# Mutating a minibinder against ribosomal protein uL24

A histidine sits on a surface loop of large ribosomal subunit protein uL24 from Chloroflexota, beside an isoleucine and within a site rich in lysine and arginine. Here we compare variants of a 94-residue helical minibinder against that site. Every structure and every effect on binding described below is predicted by computation, not measured.

Target sequence: MAAKIRRNDTVYVAAGKDRGKRGTVERVIPSKSRVVVQGVNIIKKHQRPQPGVRQGGIIEMPNPLHISNVRLICPHCDKAVRVSFGTLEDGRKVRRCKTCNETID

Starting binder: GPPVRSFANLTSDELVDLLEEALERNGYDDYSADELEALAERGDRQAAVILRFMHLLAALLYADDDDEDDPAVRRTRRILASGDPEMLAVLERQ

Here is the predicted structure of the unmutated complex.
Amino acid sequence: MAAKIRRNDTVYVAAGKDRGKRGTVERVIPSKSRVVVQGVNIIKKHQRPQPGVRQGGIIEMPNPLHISNVRLICPHCDKAVRVSFGTLEDGRKVRRCKTCNETID
Amino acid sequence: GPPVRSFANLTSDELVDLLEEALERNGYDDYSADELEALAERGDRQAAVILRFMHLLAALLYADDDDEDDPAVRRTRRILASGDPEMLAVLERQ
Repeated sequence: MAAKIRRNDTVYVAAGKDRGKRGTVERVIPSKSRVVVQGVNIIKKHQRPQPGVRQGGIIEMPNPLHISNVRLICPHCDKAVRVSFGTLEDGRKVRRCKTCNETID
Repeated sequence: GPPVRSFANLTSDELVDLLEEALERNGYDDYSADELEALAERGDRQAAVILRFMHLLAALLYADDDDEDDPAVRRTRRILASGDPEMLAVLERQ
């Protein structure tokens, strides 16, 4: 399945408390249309003692962002862009920056 | 931007522009989907409609929205073309 936002992409946060920040996509959660961005949308969670977890308390973790609240940063033009798809000769789809037309993959 | 008469012929980029404009018009331009959900749960009807639009667009924002054979893209385009009157009223440019 072709995807516009992938792990290790740099994204710009377009909404919420972290608006204006950039970060690297740690993972994508397609079933919820969300992405986890390193260092962005950090929440404090009270972690209860559980098997394998000896130190309960307050931990910080990134909370997933809705995909509509982020935009891809093109590594070639260093701007928040939209992407299109092209097909290579071997049938693989690749992402293309709609602003500079460079292949992102 | 120009007034919107229907969602049916808009690109994903144009649909995102409508979303961002509706957010700004309602004072939600710095609100995330989670914050809009909280407003909707408290009875904010505008936030609820905008949130439904955000969720509808997710398929177009995630996948190749030019792929007419993608079932999720086709379903999303069909829903947009059917024209929910409340959604049109909230998202339509002024």

In the starting model, binder helix 3 lies against that histidine, target H66, and its neighbors I67 and S68, while acidic binder residues pair with the surrounding positive charges. Each trial mutates the parent sequence, meaning the best binder so far.

## Trial 1: H55Q/D64Y

Binder H55, on helix 3, hydrogen-bonds to target H66, while loop residue D64 rests against target F85 and forms a salt bridge with K93. The variant is inferior by the score and cannot be placed reliably on the target. Losing the charge at position 64 may contribute, but the two mutations are not separated.

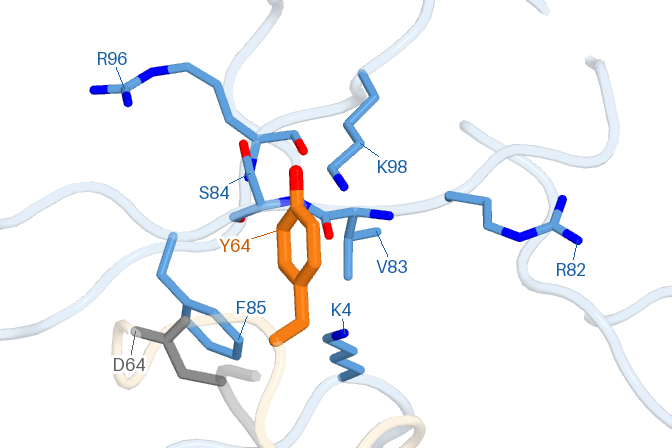
D64Y laid onto the parent's pose, with the old side chain gray, the new one orange, and target residues including R82, F85 and K98 blue. Only one of the repeated predictions is pictured each time, with dashes for its possible hydrogen bonds; only those that persist from model to model count as bonds in the text.

## Trial 2: D29Q

D29, in a binder loop, forms a salt bridge with target R19. With glutamine there, the score is essentially unchanged, and the parent sequence stays. Q29 only grazes target A14, A15, G16 and R19, which suggests that this salt bridge is dispensable.

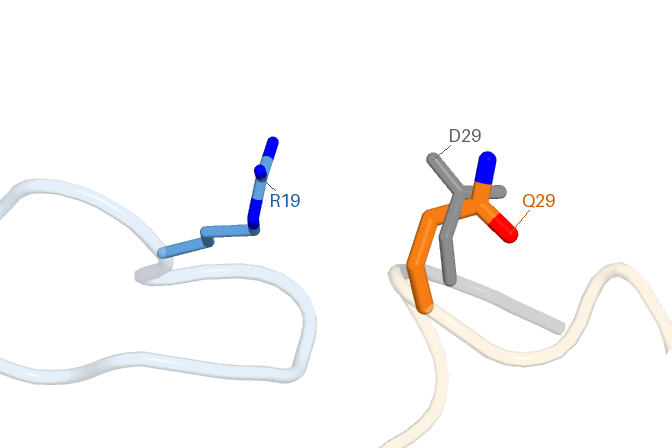
D29Q beside target R19.

## Trial 3: Y31V/M54Y

Binder loop residue Y31 brushes target A15 and G16, and M54 on helix 3 lightly contacts target H66, S68 and N69. The modelled interface deteriorates sharply, leaving no dependable pose. A rigid ring at 54 might crowd the target, or the smaller valine might undermine the binder's loop.

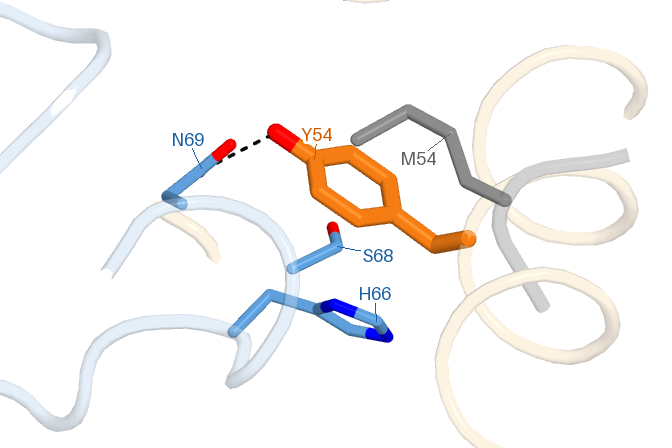
M54Y near target H66, S68 and N69.

## Trial 4: D30E/D34E

Both mutations lengthen an acid by one carbon. Loop residue D30 skims target G16, and D34 on helix 2 pairs with target R34. The variant is about level by the score and is not kept. E34 preserves the salt bridge and E30 remains peripheral, so charge may matter more here than reach.

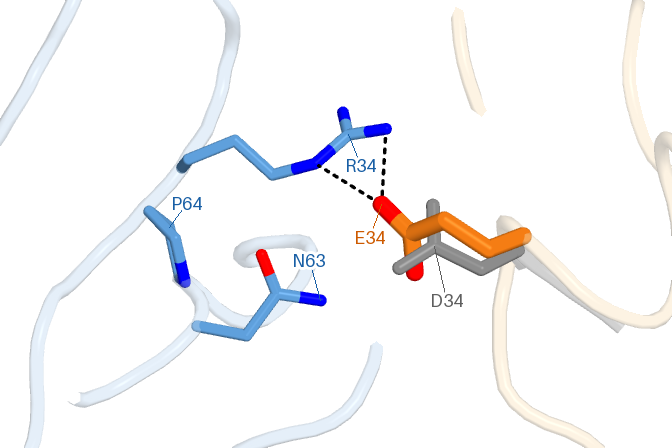
D34E with target R34, N63 and P64.

## Trial 5: E35Q/A58E

E35 on helix 2 has no lasting contact with the target, while A58 on helix 3 just reaches target S33, H66 and I67. This pair is far inferior by the score, and its placement is uncertain. Forcing a charged side chain into the small space beside target I67 is a plausible cause.

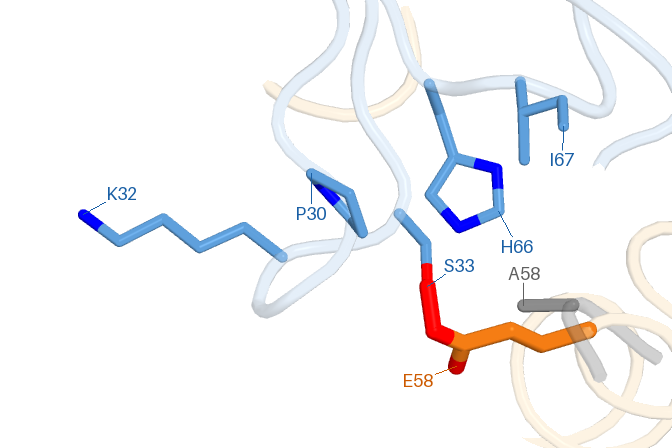
A58E among target residues including S33, H66 and I67.

## Trial 6: H55N/Y62L

On helix 3, H55 hydrogen-bonds to target H66. Y62 lies against target A3, V28, P30 and I67 and shares a backbone hydrogen bond with K4. The modelled interface improves, and this variant becomes the parent sequence.

N55 keeps the bond to target H66, and L62 nestles against target P30, S33 and I67. The binder shifts, bringing its M54 against target S68, while its D30 replaces D29 as the partner of target R19. Smaller side chains may let the helix settle better, though neither mutation can be credited alone.

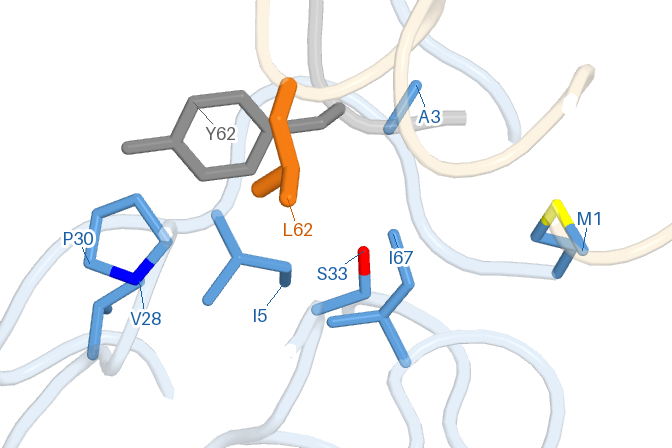
Y62L with target residues including V28, P30, S33 and I67.

## Trial 7: A58W

In the new parent sequence, A58 sits directly against target I67. Tryptophan makes the design far inferior by the score. No reliable pose emerges, probably because the large ring cannot fit where a methyl group meets the target. Limited room would also fit the result with A58E.

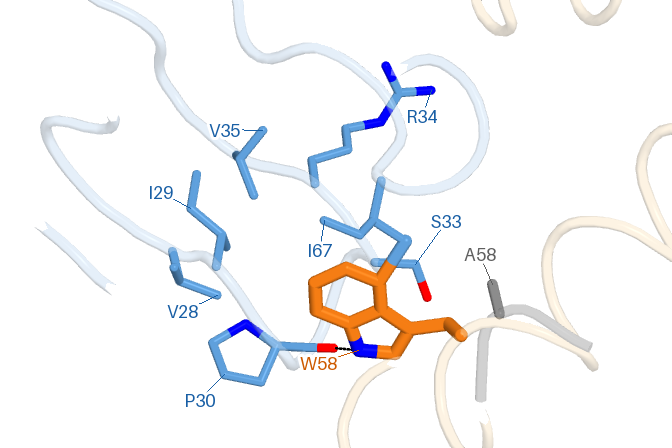
A58W with target residues including P30, S33 and I67.

## Trial 8: M54E/L62E

Two nonpolar residues of helix 3 become acids: M54, which contacts target H66 and S68, and L62, which contacts target P30, S33 and I67. The modelled interface deteriorates greatly, and the binder has no well-defined position. Burying two charges likely costs too much, even on a positively charged target.

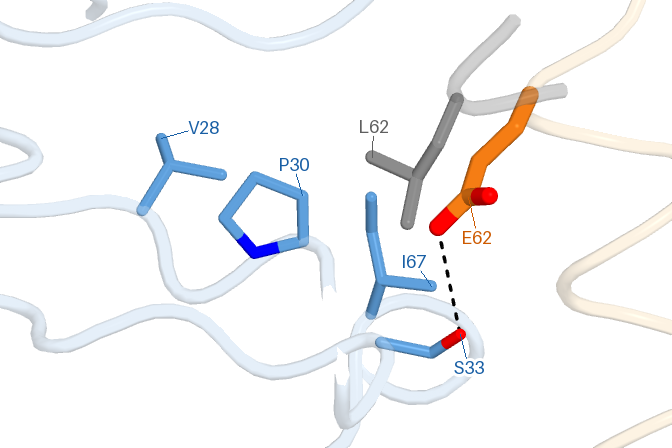
L62E near target V28, P30, S33 and I67.

## Trial 9: M54Y/D64N

Binder M54 leans on target H66 and S68, and D64 touches target F85 while pairing with K93. By the score, the result is inferior. There is no trustworthy pose to inspect, so added bulk at 54 and lost charge at 64 both remain possible causes.

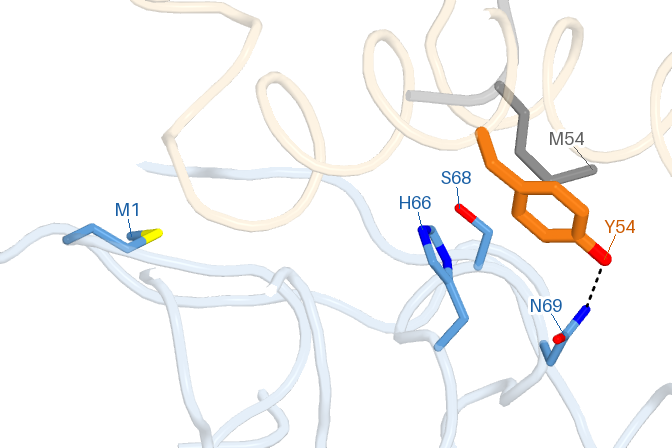
M54Y with target M1, H66, S68 and N69.

## Trial 10: L91F

L91, on binder helix 5, makes no persistent contact with the target. The phenylalanine variant is far superior by the score and is carried forward.

F91 makes no persistent contact either, but the pose moves. Binder S12 gains a hydrogen bond to target K4, binder D17 a salt bridge with target R71, and binder L19 a contact with target S68, while some contacts with target R82 and G16 disappear. The ring may alter packing within the binder, although the contacts do not show how.

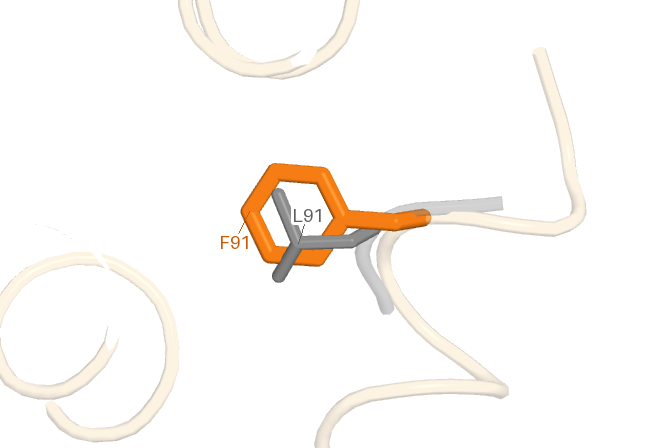
L91F, with the old binder laid onto the new pose and no target residue close enough to draw.

## Trial 11: S12N/D67E

S12 on helix 1 now hydrogen-bonds to target K4, and loop residue D67 grazes target K93. The modelled interface deteriorates severely. Neither new side chain holds a target contact, and the binder shifts, losing the interactions its D17 and L19 had just gained. Serine's short hydroxyl side chain may help position helix 1, but D67E could also be responsible.

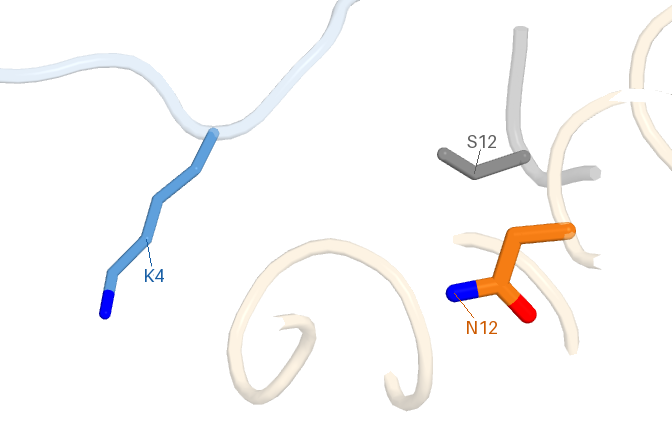
S12N near target K4.

## Trial 12: L36I/L62E

L36 on helix 2 has no regular target partner, whereas L62 rests on target P30 and I67. The variant proves inferior by the score. E62 hydrogen-bonds to target S33 and still meets I67, but packing against P30 is lost, as is binder L61's backbone bond to target K4. As in trial 8, glutamate seems a poor match for this largely nonpolar patch, though L36I may contribute.

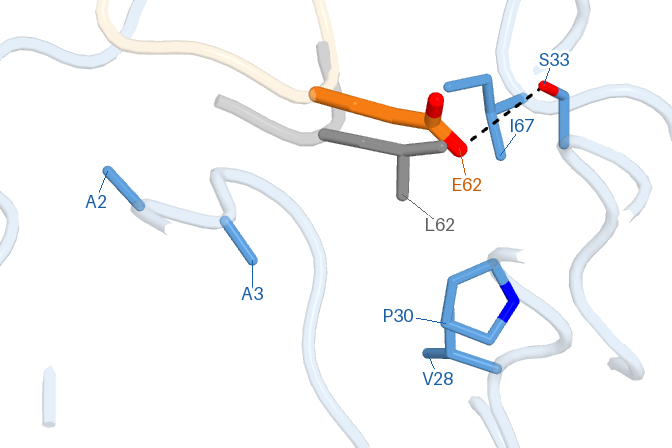
L62E with target residues including P30, S33 and I67.

## Trial 13: T11S/E20Q

Loop residue T11 has no stable target contact. E20, on helix 1, lies against target A14 and forms a salt bridge with R71. The modelled interface improves, and both mutations join the parent sequence.

S11 also stays clear of the target, and Q20 only brushes target A14 and R71. Elsewhere, salt bridges form from binder E37 to target R34 and from binder D67 to target K93. Releasing one charge pair may allow others to form.

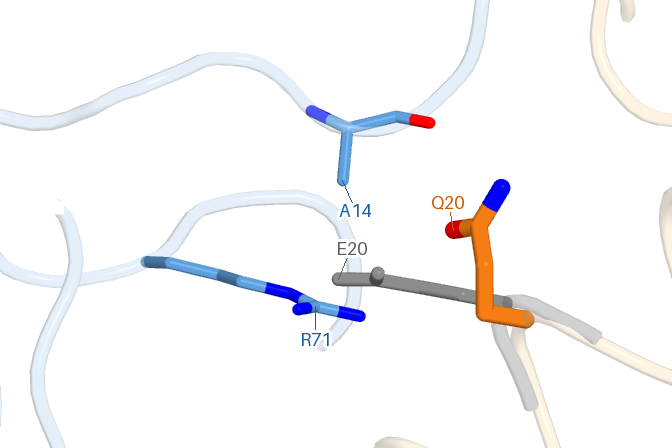
E20Q beside target A14 and R71.

## Trial 14: N55Q

Binder N55 hydrogen-bonds to target H66. Lengthening it to glutamine leaves the score much the same, so asparagine stays. Q55 has no lasting target contact, implying that this hydrogen bond adds little. That also hints at D64Y as the problem in trial 1, albeit in a different parent sequence.

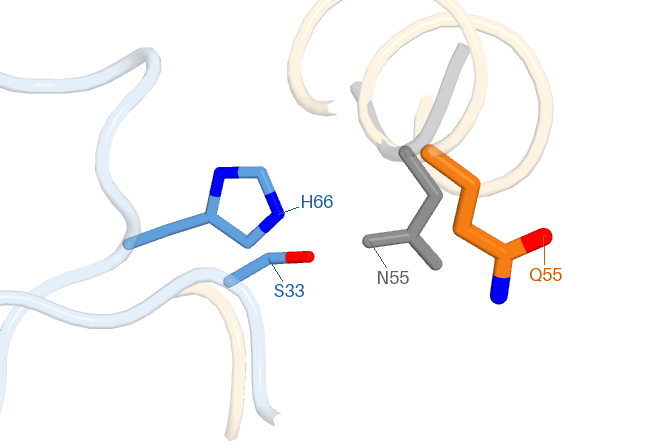
N55Q near target S33 and H66.

## Trial 15: M54E/N55D

Both binder residues meet target H66, M54 through packing and N55 through a hydrogen bond. The double acid is inferior by the score. D55 retains the bond, while E54 instead contacts target S68 and hydrogen-bonds to N69. Salt bridges to target K93 and K98 are lost. The new polar contact may not repay the cost of drawing adjacent charges out of water.

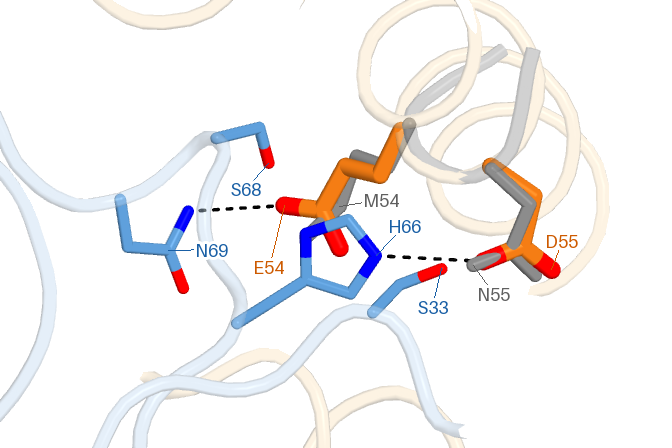
M54E/N55D with target S33, H66, S68 and N69.

## Trial 16: S11T

This mutation restores threonine at a loop position with no consistent target contact. The modelled interface holds about steady, and the parent sequence keeps serine. T11 again finds no partner, and the salt bridge from binder D67 to target K93 disappears at little apparent cost. The gain in trial 13 therefore probably comes from E20Q.

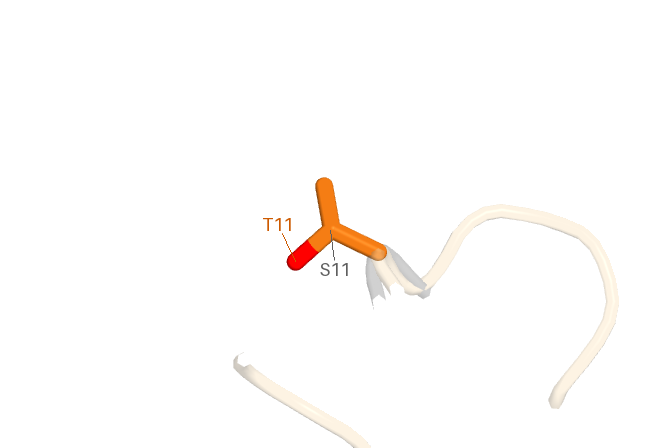
S11T, with no target residue near enough to draw.

## Trial 17: E37Q/M54I

E37 on helix 2 pairs with target R34, and M54 presses against target H66. The variant is far inferior by the score, with no credible pose. Isoleucine branches near the backbone and may fit less well than flexible methionine, but the lost charge at 37 could matter too.

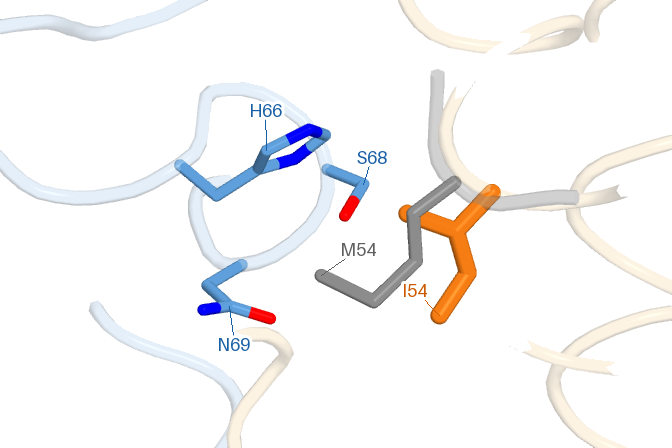
M54I near target H66, S68 and N69.

## Trial 18: E37Q/M54T

The same binder positions, facing target R34 and H66, now receive glutamine and threonine. The modelled interface deteriorates steeply. Q37 loses its hold on the target, T54 only skims target H66 and S68, and binder L19 no longer rests on target S68. Threonine may be too short, though E37Q, shared with trial 17, could explain both results.

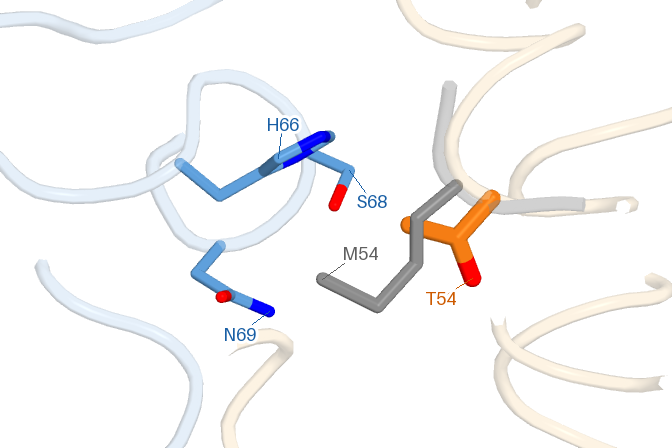
M54T near target H66, S68 and N69.

## What this target wants from a binder

The best design is that of trial 13. It carries T11S/E20Q/H55N/Y62L/L91F and is far superior to the start by the score, with a confidently predicted interface.

Final binder: GPPVRSFANLSSDELVDLLQEALERNGYDDYSADELEALAERGDRQAAVILRFMNLLAALLLADDDDEDDPAVRRTRRILASGDPEMLAVFERQ

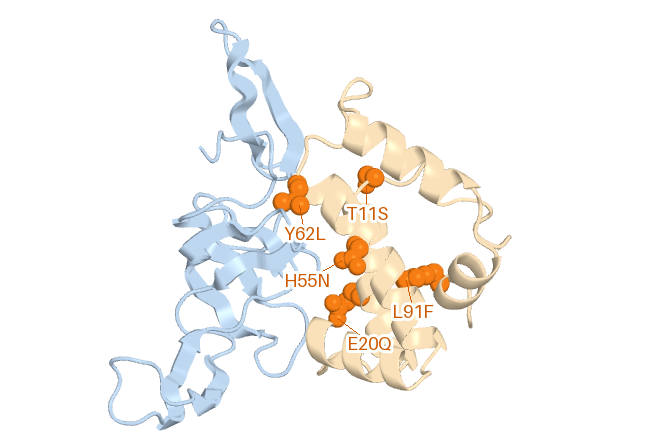
The final complex, with the target pale blue, the binder pale orange, and side chains that differ from the start as orange spheres.

At the center, the predictions favor an uncharged face on binder helix 3. M54 covers target H66, L57 and L61 meet target S68, and L61 and L62 share target I67, with L62 also reaching target P30. Small alanine suits position 58, and either asparagine or glutamine serves at 55.

Around that center, they favor acids facing the target's basic residues. In binder-to-target order, D13 pairs with K98, D17 with R82, D29 and D30 with R19, D34 and E37 with R34, D64 and D67 with K93, and D65 with K4, which binder S12 also hydrogen-bonds. Not every charge pair helps, since glutamine appears preferable at 20 and is tolerated at 29. Phenylalanine is favored at 91, outside the interface.

The clearest thing to avoid is bulk at 58. The predictions also disfavor variants that replace M54, put glutamate at 58 or 62, neutralize E37 or D64, or carry S12N/D67E, although all of that evidence comes from paired mutations.